# Antibody mutations at the interface with a Providencia vermicola enzyme

The target is an AMP-binding enzyme from Providencia vermicola, possibly a single domain of it.

Target sequence: MESLLIDHPSIKDVSVVGIPDYLLGEKIKAYIITFSEEILTLQQIRKYLLDKSVVWHKLPDQIEVVSSFEYTLVGKINKKAIR

Starting antibody Fv, numbered sequentially along each chain: VH: EVQLVESGGGLVQPGGSLRLSCVASGFTFSASEMNWVRQAPGKGLEWLSYINSGGEVTYYADSVKGRFTISRDNAKNSMYLQMNSLRAEDTAVYYCVRYDYDPEVSPTYKFFGSWGQGTLVTVSS VL: DIVMTQSPLSLPVTPGEPASISCRSSQSLLDDGDNYLDWYLQKPGQSPQLLIYLVSNRYSGVPDRFSGSGSGTDFTLKISRVEAEDVGVYYCMQSYSEPTFGQGTRLEIK

Predicted starting complex, target first:
């Protein structure tokens, strides 16, 4: 999924992680850095991925546009991004 | 006791409009992803539309895209299907369907586990 | 669109005998070890109900006489010993992409 998202013209960097969810056990969340102040919506990202033949059940449940990533040894919350 | 109750079906002329409702109870509706599925009399099942828990993501089958609009009101535990430009081939029982899951087997896999009783829409001159 | 093709479309069965229903998809449903294929049963006068998900997992309350198998484009639902309560229409459905159903297989007691 990350490799497909990084090919999107508006996406500078991306980190896809699993987030604990009480009902599903896990939700898929994409943290996204964009090249500009473009607004990317969950609908747009899901449509892009569907057009790339991503399986229906592997589409992100949530996205968050961020300015940088943080990385921890215990788990992946965000890819490394130093501020 | 998951319950899904569809309403708003009836007889309508071709080119007309109709709005279906689905009222939910027995679960946290605002956390659930929802679908519409229809079945023409004596025919098979056809998935029509999807809406995520927040309502910001929707999908439509090609057969209804541009004519039907799915929506939800989480405060009223309700989902809707606005049907415009109705055609004879839209005659069907319309089911409100919740995505269910089995957290013991798969953390992310969803299936059509909860169905309403359906509401009949007849499009006829 | 992924087209799902079932056979047979009509399946008369003597009670106590086995039954088998085939489902074929127009493209592979396999992704990363999982095949996104489910089976539903619609009993007369009822809404559809889930039988089996991810090819072979029986949903809660489904008797063990129901089993599913297959991979890629070819899938099978088997009933080891048909009972009168098994009468209805069986649908396969793919969820690899936007969901599509097979035409249905009507199981009848003869």
């Amino acid at each position: 999924m990350e490799s497909l998202l990084i090919d999107h013209p508006s996406i500078k960097d991306v980190s896809v992680v699993g987030i604990p969810d009480y009902l599903l056990g896990e939700k898929i969340k994409a943290y996204i850095i964009t090249f500009s102040e473009e607004i990317l919506t969950l609908q747009q990202i899901r449509k892009y991925l569907l057009d790339k033949s991503v399986v229906w059940h592997k589409l992100p449940d949530q996205i968050e546009v961020v300015s940088s990533f943080e990385y921890t040894l215990v788990g992946k919350i965000n890819k490394k991004a130093i501020r | 006791e998951v319950q899904l109750v569809e309403s708003g079906g009836g007889l309508v002329q071709p080119g007309g409009s109709l709005r279906l409702s689905c009222v939910a109870s027995g679960f946290t509706f605002s956390a659930s992803e929802m679908n519409w599925v229809r079945q023409a009399p004596g025919k098979g099942l056809e998935w029509l539309s999807y809406i995520n828990s927040g309502g910001e993501v929707t999908y439509y089958a090609d057969s209804v895209k541009g004519r039907f609009t799915i929506s939800r009101d989480n405060a009223k535990n309700s989902m809707y299907l606005q049907m415009n430009s109705l055609r004879a081939e839209d005659t069907a029982v319309y089911y409100c369907v919740r995505y269910d899951y089995d957290p013991e087997v798969s953390p992310t896999y969803k299936f059509f586990g909860s169905w309403g009783q359906g509401t009949l829409v007849t499009v006829s001159s | 669109d992924i087209v799902m093709t079932q056979s047979p479309l009509s399946l008369p069965v003597t009670p106590g005998e086995p039954a088998s229903i085939s489902c074929r998809s127009s493209q592979s449903l396999l992704d990363d070890g999982d095949n996104y294929l489910d089976w539903y049963l619609q009993k007369p006068g009822q809404s559809p109900q889930l039988l089996i998900y991810l090819v072979s997992n029986r949903y809660s309350g489904v008797p063990d006489r129901f089993s599913g198998s297959g991979s890629g484009t070819d899938f099978t639902l088997k009933i080891s010993r048909v009972e009168a309560e098994d009468v209805g229409v069986y649908y396969c459905m793919q969820s690899y992409s936007e969901p599509t159903f097979g035409q249905g297989t009507r199981l009848e007691i003869k």

All structures and binding effects described here are computed, not measured.

## CDR-L3, CDR-H2 and CDR-H3

Round 1 tests VL Tyr96Glu in CDR-L3. The tyrosine rests against target Val55 and shares a backbone hydrogen bond with target Trp56. Predicted binding is reduced. Glutamate keeps both interactions, but a carboxylate is probably a poorer neighbour for valine than an aromatic ring. The starting design remains the template, the best design so far.

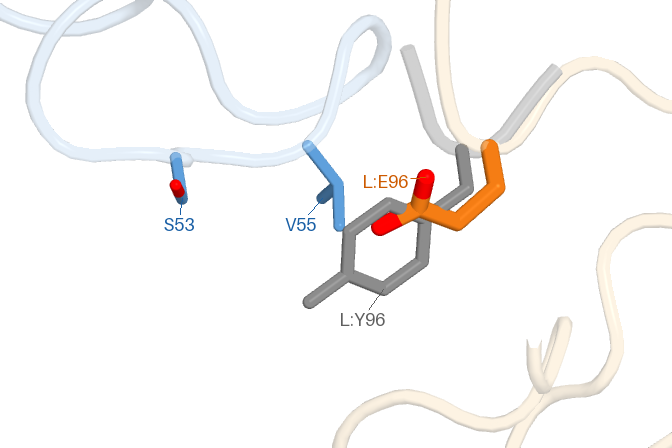
VL Tyr96Glu beside target Ser53 and Val55, with the old side chain gray, the new one orange and target residues blue. Only one of the repeated predictions is pictured each time, with dashes for its possible hydrogen bonds; the text follows the consensus of the predictions, so the two can differ.

Round 2 makes VH Thr58Ile in CDR-H2, where the backbone hydrogen-bonds to target Gln43. The variant is expected to be a weaker binder and is dropped. The backbone bond survives, while a hydrogen bond to target Arg46 passes from VH Tyr50 to VH Tyr59. These contacts do not clearly explain the loss.

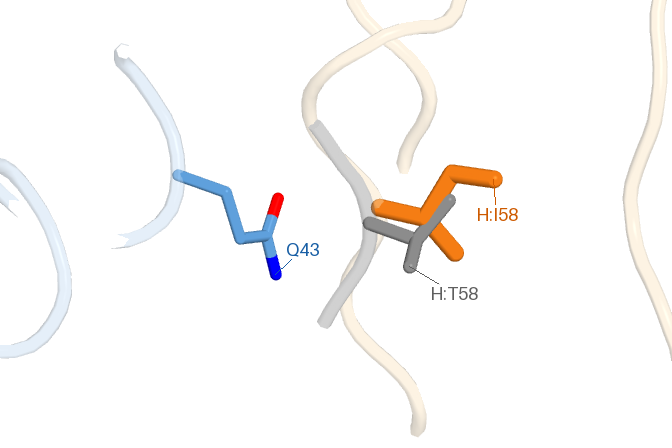
VH Thr58Ile near target Gln43.

In round 3, VH Lys110Gly removes a CDR-H3 side chain that forms a salt bridge with target Asp61 but also lies near the like-charged target Arg46. The mutation is predicted to be deleterious, and the complex can no longer be modelled reliably. The salt bridge likely outweighs the repulsion, though glycine may also loosen the loop. Lysine stays.

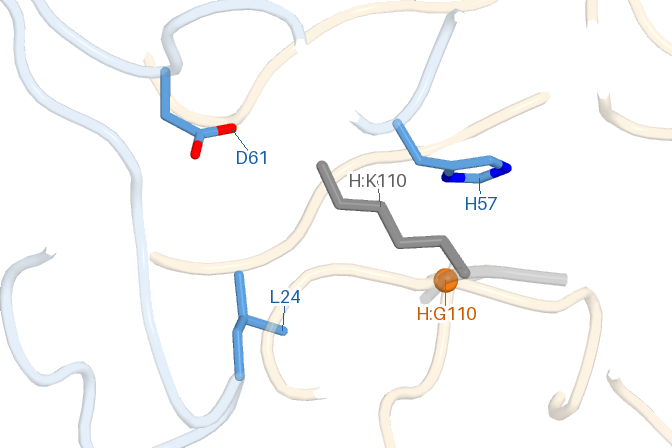
VH Lys110Gly with target Leu24, His57 and Asp61.

Round 4 pairs VH Val105Ile/VL Glu98Arg. The CDR-H3 valine has no steady target contact, and the CDR-L3 glutamate lies against target Trp56. Predicted binding is essentially unchanged, so neither is kept. Isoleucine also makes no lasting contact, arginine still meets Trp56, and VH Tyr50 loses its bond to Arg46. The sign of the charge at VL 98 seems to matter little.

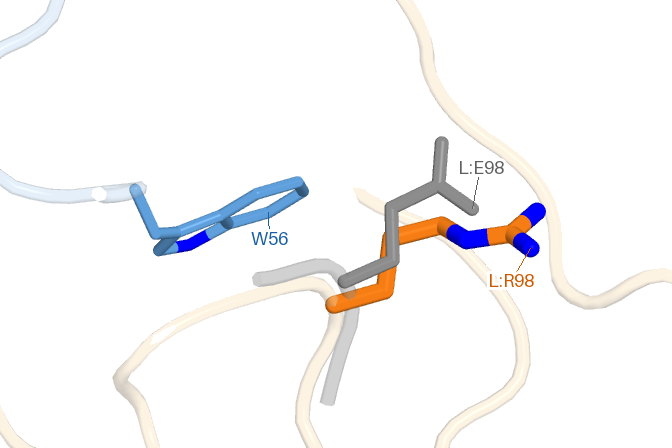
VL Glu98Arg against target Trp56.

Round 5 combines VH Glu56His/Tyr101Glu/Pro107Asn. The CDR-H2 glutamate grazes target Leu42 and Gln43; in CDR-H3, the tyrosine covers target Leu23 and Leu24, and the proline meets target Glu26. The variant is expected to be a much weaker binder, with no dependable binding geometry, and is discarded. Placing charge against the leucines is a plausible cause, but no single mutation can be blamed.

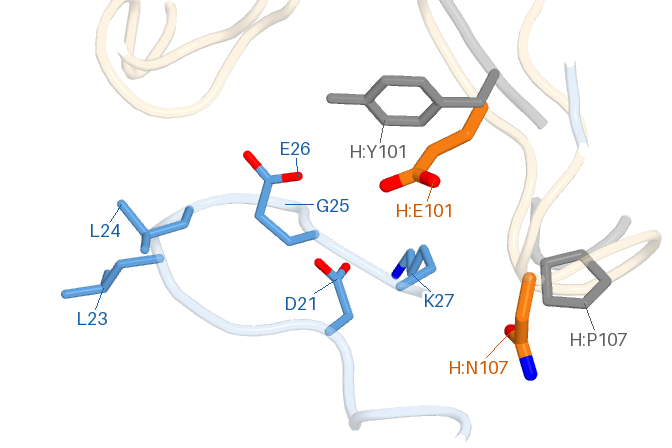
VH Tyr101Glu/Pro107Asn beside target Asp21 and the stretch from Leu23 to Lys27.

Round 6 tests VL Glu98Pro, again replacing the glutamate next to target Trp56. Predicted binding is improved, and this variant becomes the template. Proline keeps the contact, and a nonpolar side chain probably suits the indole ring better than either charged residue did. The Arg46 hydrogen bond moves from VH Tyr50 to VH Tyr59, but it also did so in round 2, making it an unlikely explanation.

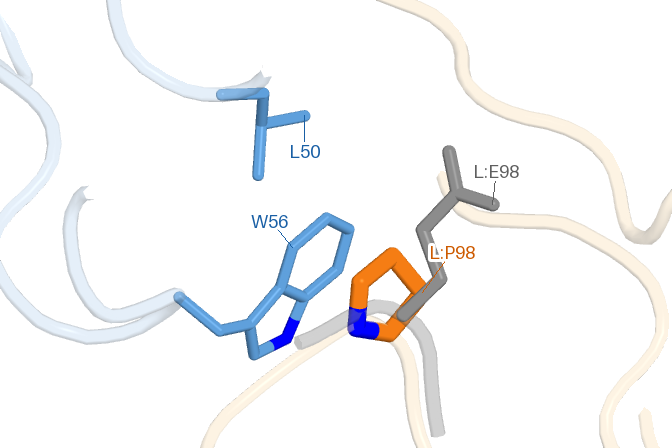
VL Glu98Pro with target Leu50 and Trp56.

Next door, round 7 makes VL Ser97Leu, replacing a serine that only brushes target Trp56. The mutation is predicted to be neutral and is not adopted. Leucine reaches toward target Leu50, Val54 and Trp56, apparently too loosely to bury much surface.

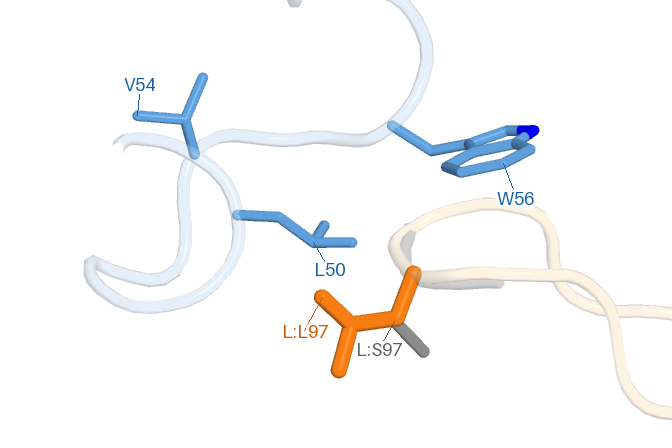
VL Ser97Leu near target Leu50, Val54 and Trp56.

Round 8 tries VH Pro103Arg in CDR-H3, where proline makes glancing contact with target Leu23. Predicted binding is about the same, and proline stays. Arginine lies along target Tyr22 through Gly25 and hydrogen-bonds to the backbone of Tyr22 and Leu23. More contacts need not mean a gain: desolvating and ordering a long, charged side chain may cost as much as they return.

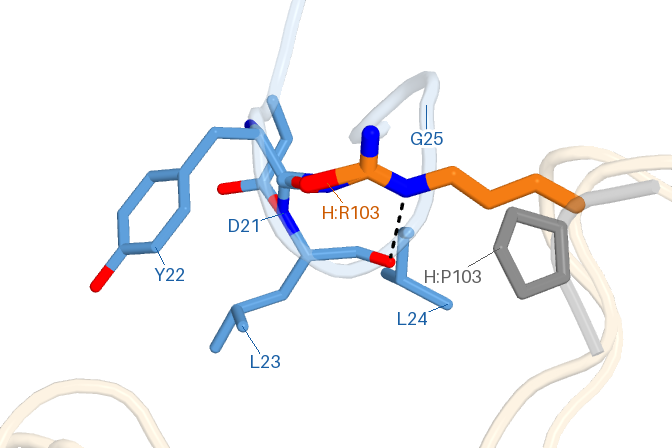
VH Pro103Arg along target Asp21 through Gly25.

## The target helix around Arg46 and the loop around Leu24

Round 9 combines VH Val57Asn/VH Tyr59Val/VL Ser97Leu. The valine touches target Leu42, Gln43 and Arg46. The tyrosine hydrogen-bonds to Arg46 and lies against target Leu50 and Trp56, while the serine skims Trp56. The variant is expected to be a stronger binder, and all three mutations enter the template.

VH Asn57 now hydrogen-bonds to Gln43 and Arg46, VH Val59 keeps the nonpolar contacts with Leu50 and Trp56, and VL Leu97 settles against target Ser53. Elsewhere, VH Lys110 trades contact with target Leu24 for His57, and framework VH Trp47 leaves Trp56. Since the leucine alone was neutral, the CDR-H2 pair probably contributes, with an amide serving the helix's polar groups and valine its greasy patch.

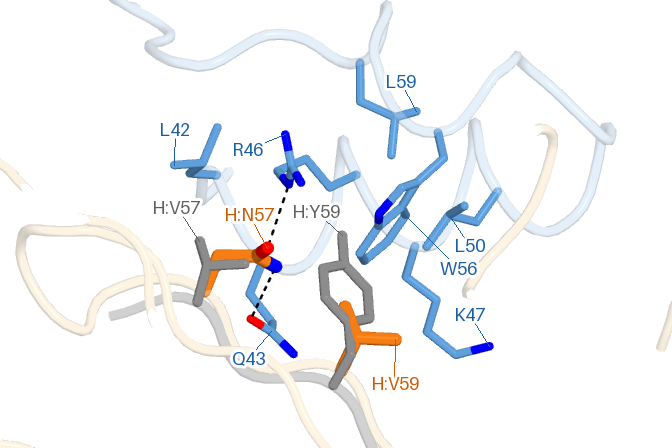
VH Tyr59Val/Val57Asn facing target residues including Gln43, Arg46, Leu50 and Trp56.

Round 10 makes VH Glu33Asn/Tyr101Ile. The CDR-H1 glutamate sits near the like-charged target Asp61, and the tyrosine rests on target Leu24. Predicted binding is sharply reduced, and the pair is dropped. Asparagine hardly reaches Asp61 and isoleucine still meets Leu24, but VH Val59 loses Leu50, and His57 loses its contact with VH Lys110 and its bond to the VL Ser95 backbone. Either mutation may unsettle the wider interface, outweighing any relief of charge repulsion.

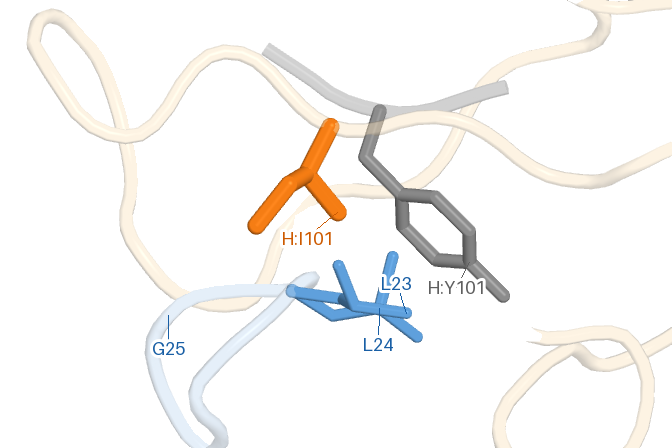
VH Tyr101Ile beside target Leu23, Leu24 and Gly25.

Round 11 tests VH Thr58Leu/VL Leu97Glu, changing the threonine whose backbone bonds to target Gln43 and the leucine against target Ser53. The pair is predicted to be strongly deleterious and is not kept. The backbone bond persists, but glutamate gives up Ser53 and only grazes Trp56. VH Asn57 loses its hydrogen bonds and VH Val59 loses Leu50. Together with round 2, this suggests that larger aliphatic residues suit VH 58 poorly, although the glutamate may share responsibility.

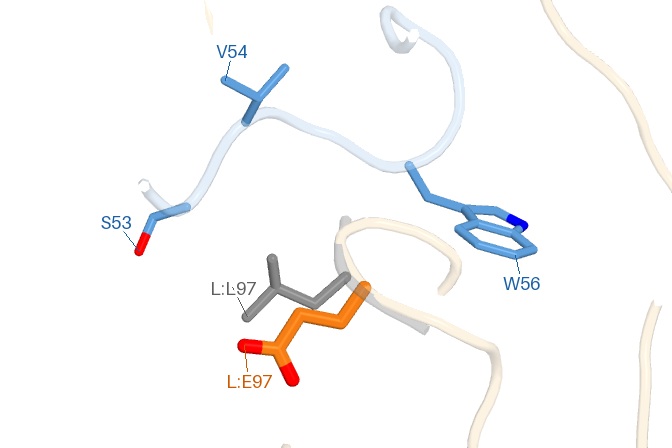
VL Leu97Glu near target Ser53, Val54 and Trp56.

In round 12, VH Tyr50His/Pro107Ala replaces a tyrosine against target Trp56 and a proline that now shares a backbone hydrogen bond with target Glu26. Predicted binding is unchanged, as is the template. Both interactions persist, and VH Trp47 regains contact with Trp56. Histidine apparently supplies an adequate ring, and the backbone bond does not require proline.

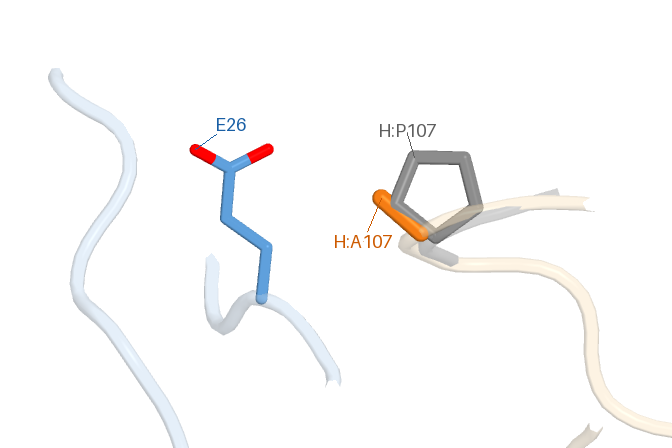
VH Pro107Ala beside target Glu26.

## CDR-L1 and the wider rim

Round 13 pairs VH Tyr101Gly/VL Asp32Ile. The tyrosine covers target Leu24, and the CDR-L1 aspartate forms a salt bridge with target Lys58. A much weaker binder is expected, and no trustworthy complex emerges. Removing a ring and a charge partner together probably strips away too much support, though their shares cannot be separated. Both are rejected.

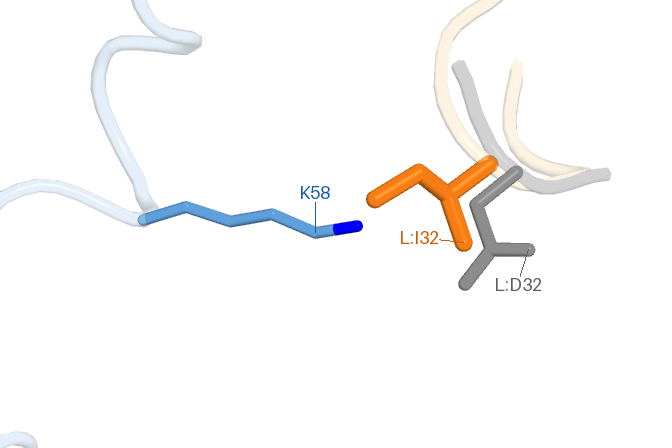
VL Asp32Ile near target Lys58, with the variant laid onto the template's pose.

Round 14 combines VH Glu56Ala/VL Tyr36Glu/VL Leu97Met. The glutamate lightly touches target Leu42 and Gln43, the CDR-L1 tyrosine lies against target Val55 and His57, and the leucine meets target Ser53. Predicted binding is greatly reduced, and the variant is discarded. Its placement is too uncertain to read contacts from; exchanging the tyrosine ring for a charge is one possible cause.

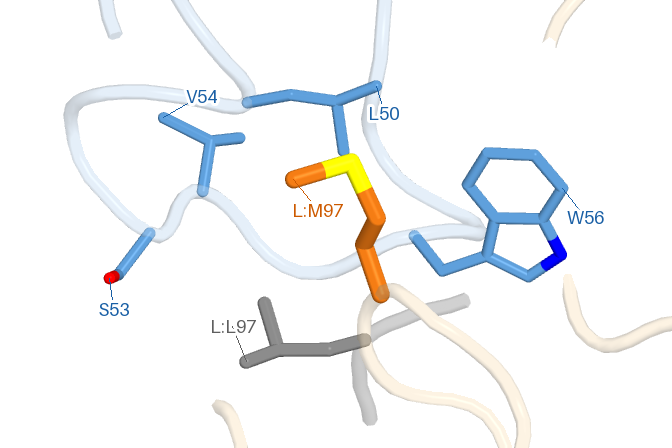
VL Leu97Met near target Leu50, Ser53, Val54 and Trp56, with the variant laid onto the template's pose.

Round 15 makes VH Ala31Val/VL Tyr36Val. The CDR-H1 alanine has no steady target contact, while the tyrosine spans target Val55 and His57. The pair is predicted to be deleterious and is dropped. VH Val31 gains target Leu23, but VL Val36 scarcely reaches the tyrosine's partners. VL Ser95 also loses its hydrogen bonds to His57, although the VH Lys110 backbone gains one. Valine is probably too short to replace the ring.

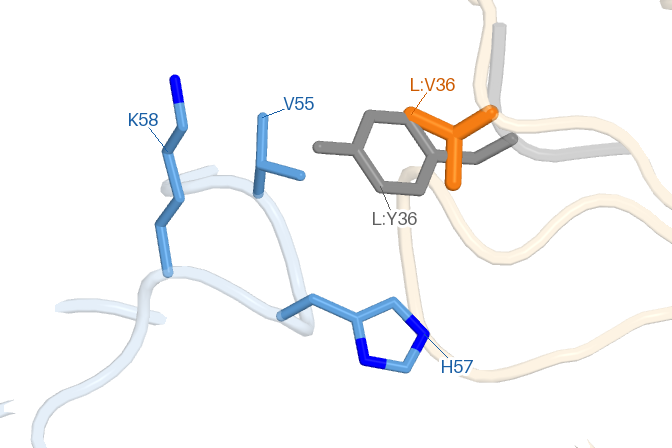
VL Tyr36Val with target Val55, His57 and Lys58.

## CDR-H1 and the loops meeting Leu24 and Trp56

Round 16 tests VH Ser32Met/Thr108Gly. The CDR-H1 serine makes no steady contact, and the CDR-H3 threonine touches target Ile28. Predicted binding is improved, and the pair joins the template.

Methionine only brushes target Leu23, whereas VH Gly108 forms a backbone-to-backbone hydrogen bond with Leu24. VH Pro103, Pro107 and Lys110 gain contact with Leu23, Gly25 and Leu24, respectively, while backbone bonds from VH Pro107 to Glu26 and VL Ser95 to His57 disappear. Glycine may let CDR-H3 nestle closer to the target loop, though neither mutation is tested alone.

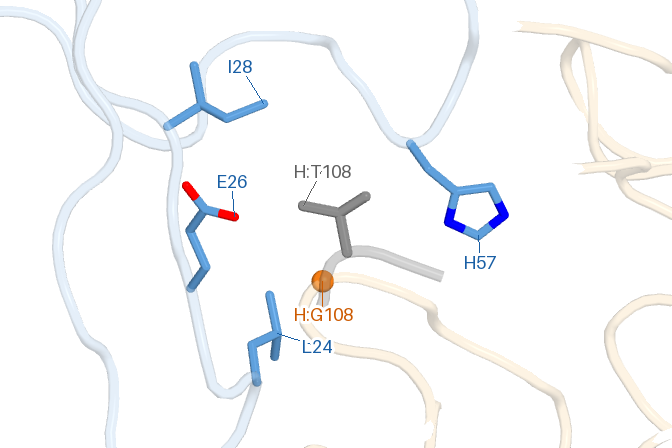
VH Thr108Gly with target Leu24, Glu26, Ile28 and His57.

Round 17 makes VL Pro98Leu, where proline sits against target Leu50 and Trp56. The mutation is predicted to be neutral, so proline is retained. Leucine keeps both contacts, although VL Pro99 loses Trp56. This suggests that nonpolar character matters more here than proline's rigidity.

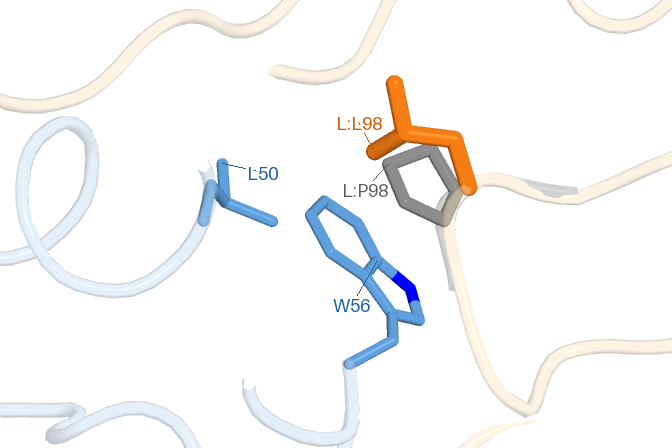
VL Pro98Leu against target Leu50 and Trp56.

Round 18 restores starting residues with VH Asn57Val/Val59Tyr/Gly108Thr. The asparagine hydrogen-bonds to target Gln43 and Arg46, the valine meets Leu50 and Trp56, and the glycine bonds to the Leu24 backbone. The variant is expected to be a weaker binder, and the template stands.

Tyrosine recovers its bond to Arg46, but the asparagine and glycine bonds vanish. VH Tyr101 and Pro103 lose contacts with the leucine loop, and VH Lys110 again lies near the like-charged Arg46. This supports the value of the three template residues as a group.

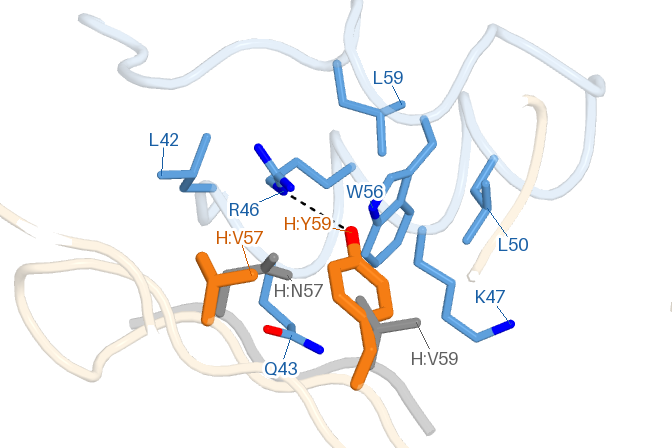
VH Val59Tyr/Asn57Val facing target residues including Gln43, Arg46, Leu50 and Trp56.

## What the target wants from a binder

The best design comes from round 16 and carries VH Ser32Met/Val57Asn/Tyr59Val/Thr108Gly and VL Ser97Leu/Glu98Pro. Its interface is modelled with confidence, and its predicted binding is greatly improved over the start.

Final sequence: VH: EVQLVESGGGLVQPGGSLRLSCVASGFTFSAMEMNWVRQAPGKGLEWLSYINSGGENTVYADSVKGRFTISRDNAKNSMYLQMNSLRAEDTAVYYCVRYDYDPEVSPGYKFFGSWGQGTLVTVSS VL: DIVMTQSPLSLPVTPGEPASISCRSSQSLLDDGDNYLDWYLQKPGQSPQLLIYLVSNRYSGVPDRFSGSGSGTDFTLKISRVEAEDVGVYYCMQSYLPPTFGQGTRLEIK

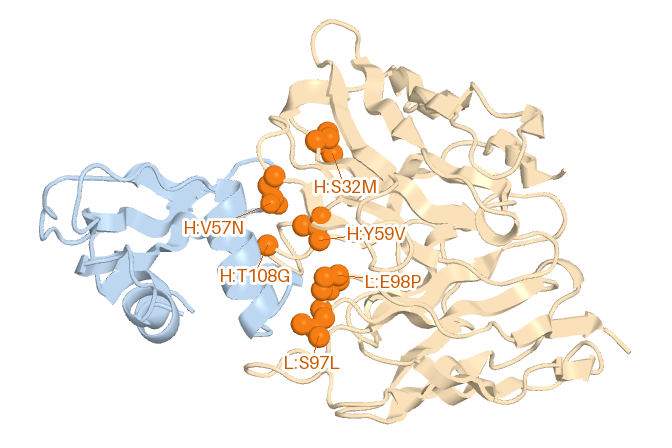
The final complex, with the target pale blue, the binder pale orange and side chains that differ from the start as orange spheres.

The predictions favor nonpolar company for target Leu50 and Trp56: valine at VH 59, proline or leucine at VL 98, and a ring at VH 50. VH Tyr99 adds a hydrogen bond to Trp56. Tyrosines at VL 96 and VL 36 suit target Val55, with the latter also meeting His57 alongside VL Ser95 and VH Tyr109.

Polar target residues favor matching partners: VH Asn57 for Gln43 and Arg46, VH Lys110 for Asp61, and VL Asp31 and Asp32 for Lys58. The target's Leu23 and Leu24 appear best served by VH Tyr101 and a close backbone approach at VH Gly108.

The predictions discourage removing salt bridges, shrinking or charging the tyrosines at VH 101, VL 36 and VL 96, and placing larger aliphatic residues at VH 58, although several of these lessons rest on combined mutations. Extra contacts at the rim, such as those of arginine at VH 103, bring no predicted gain by themselves.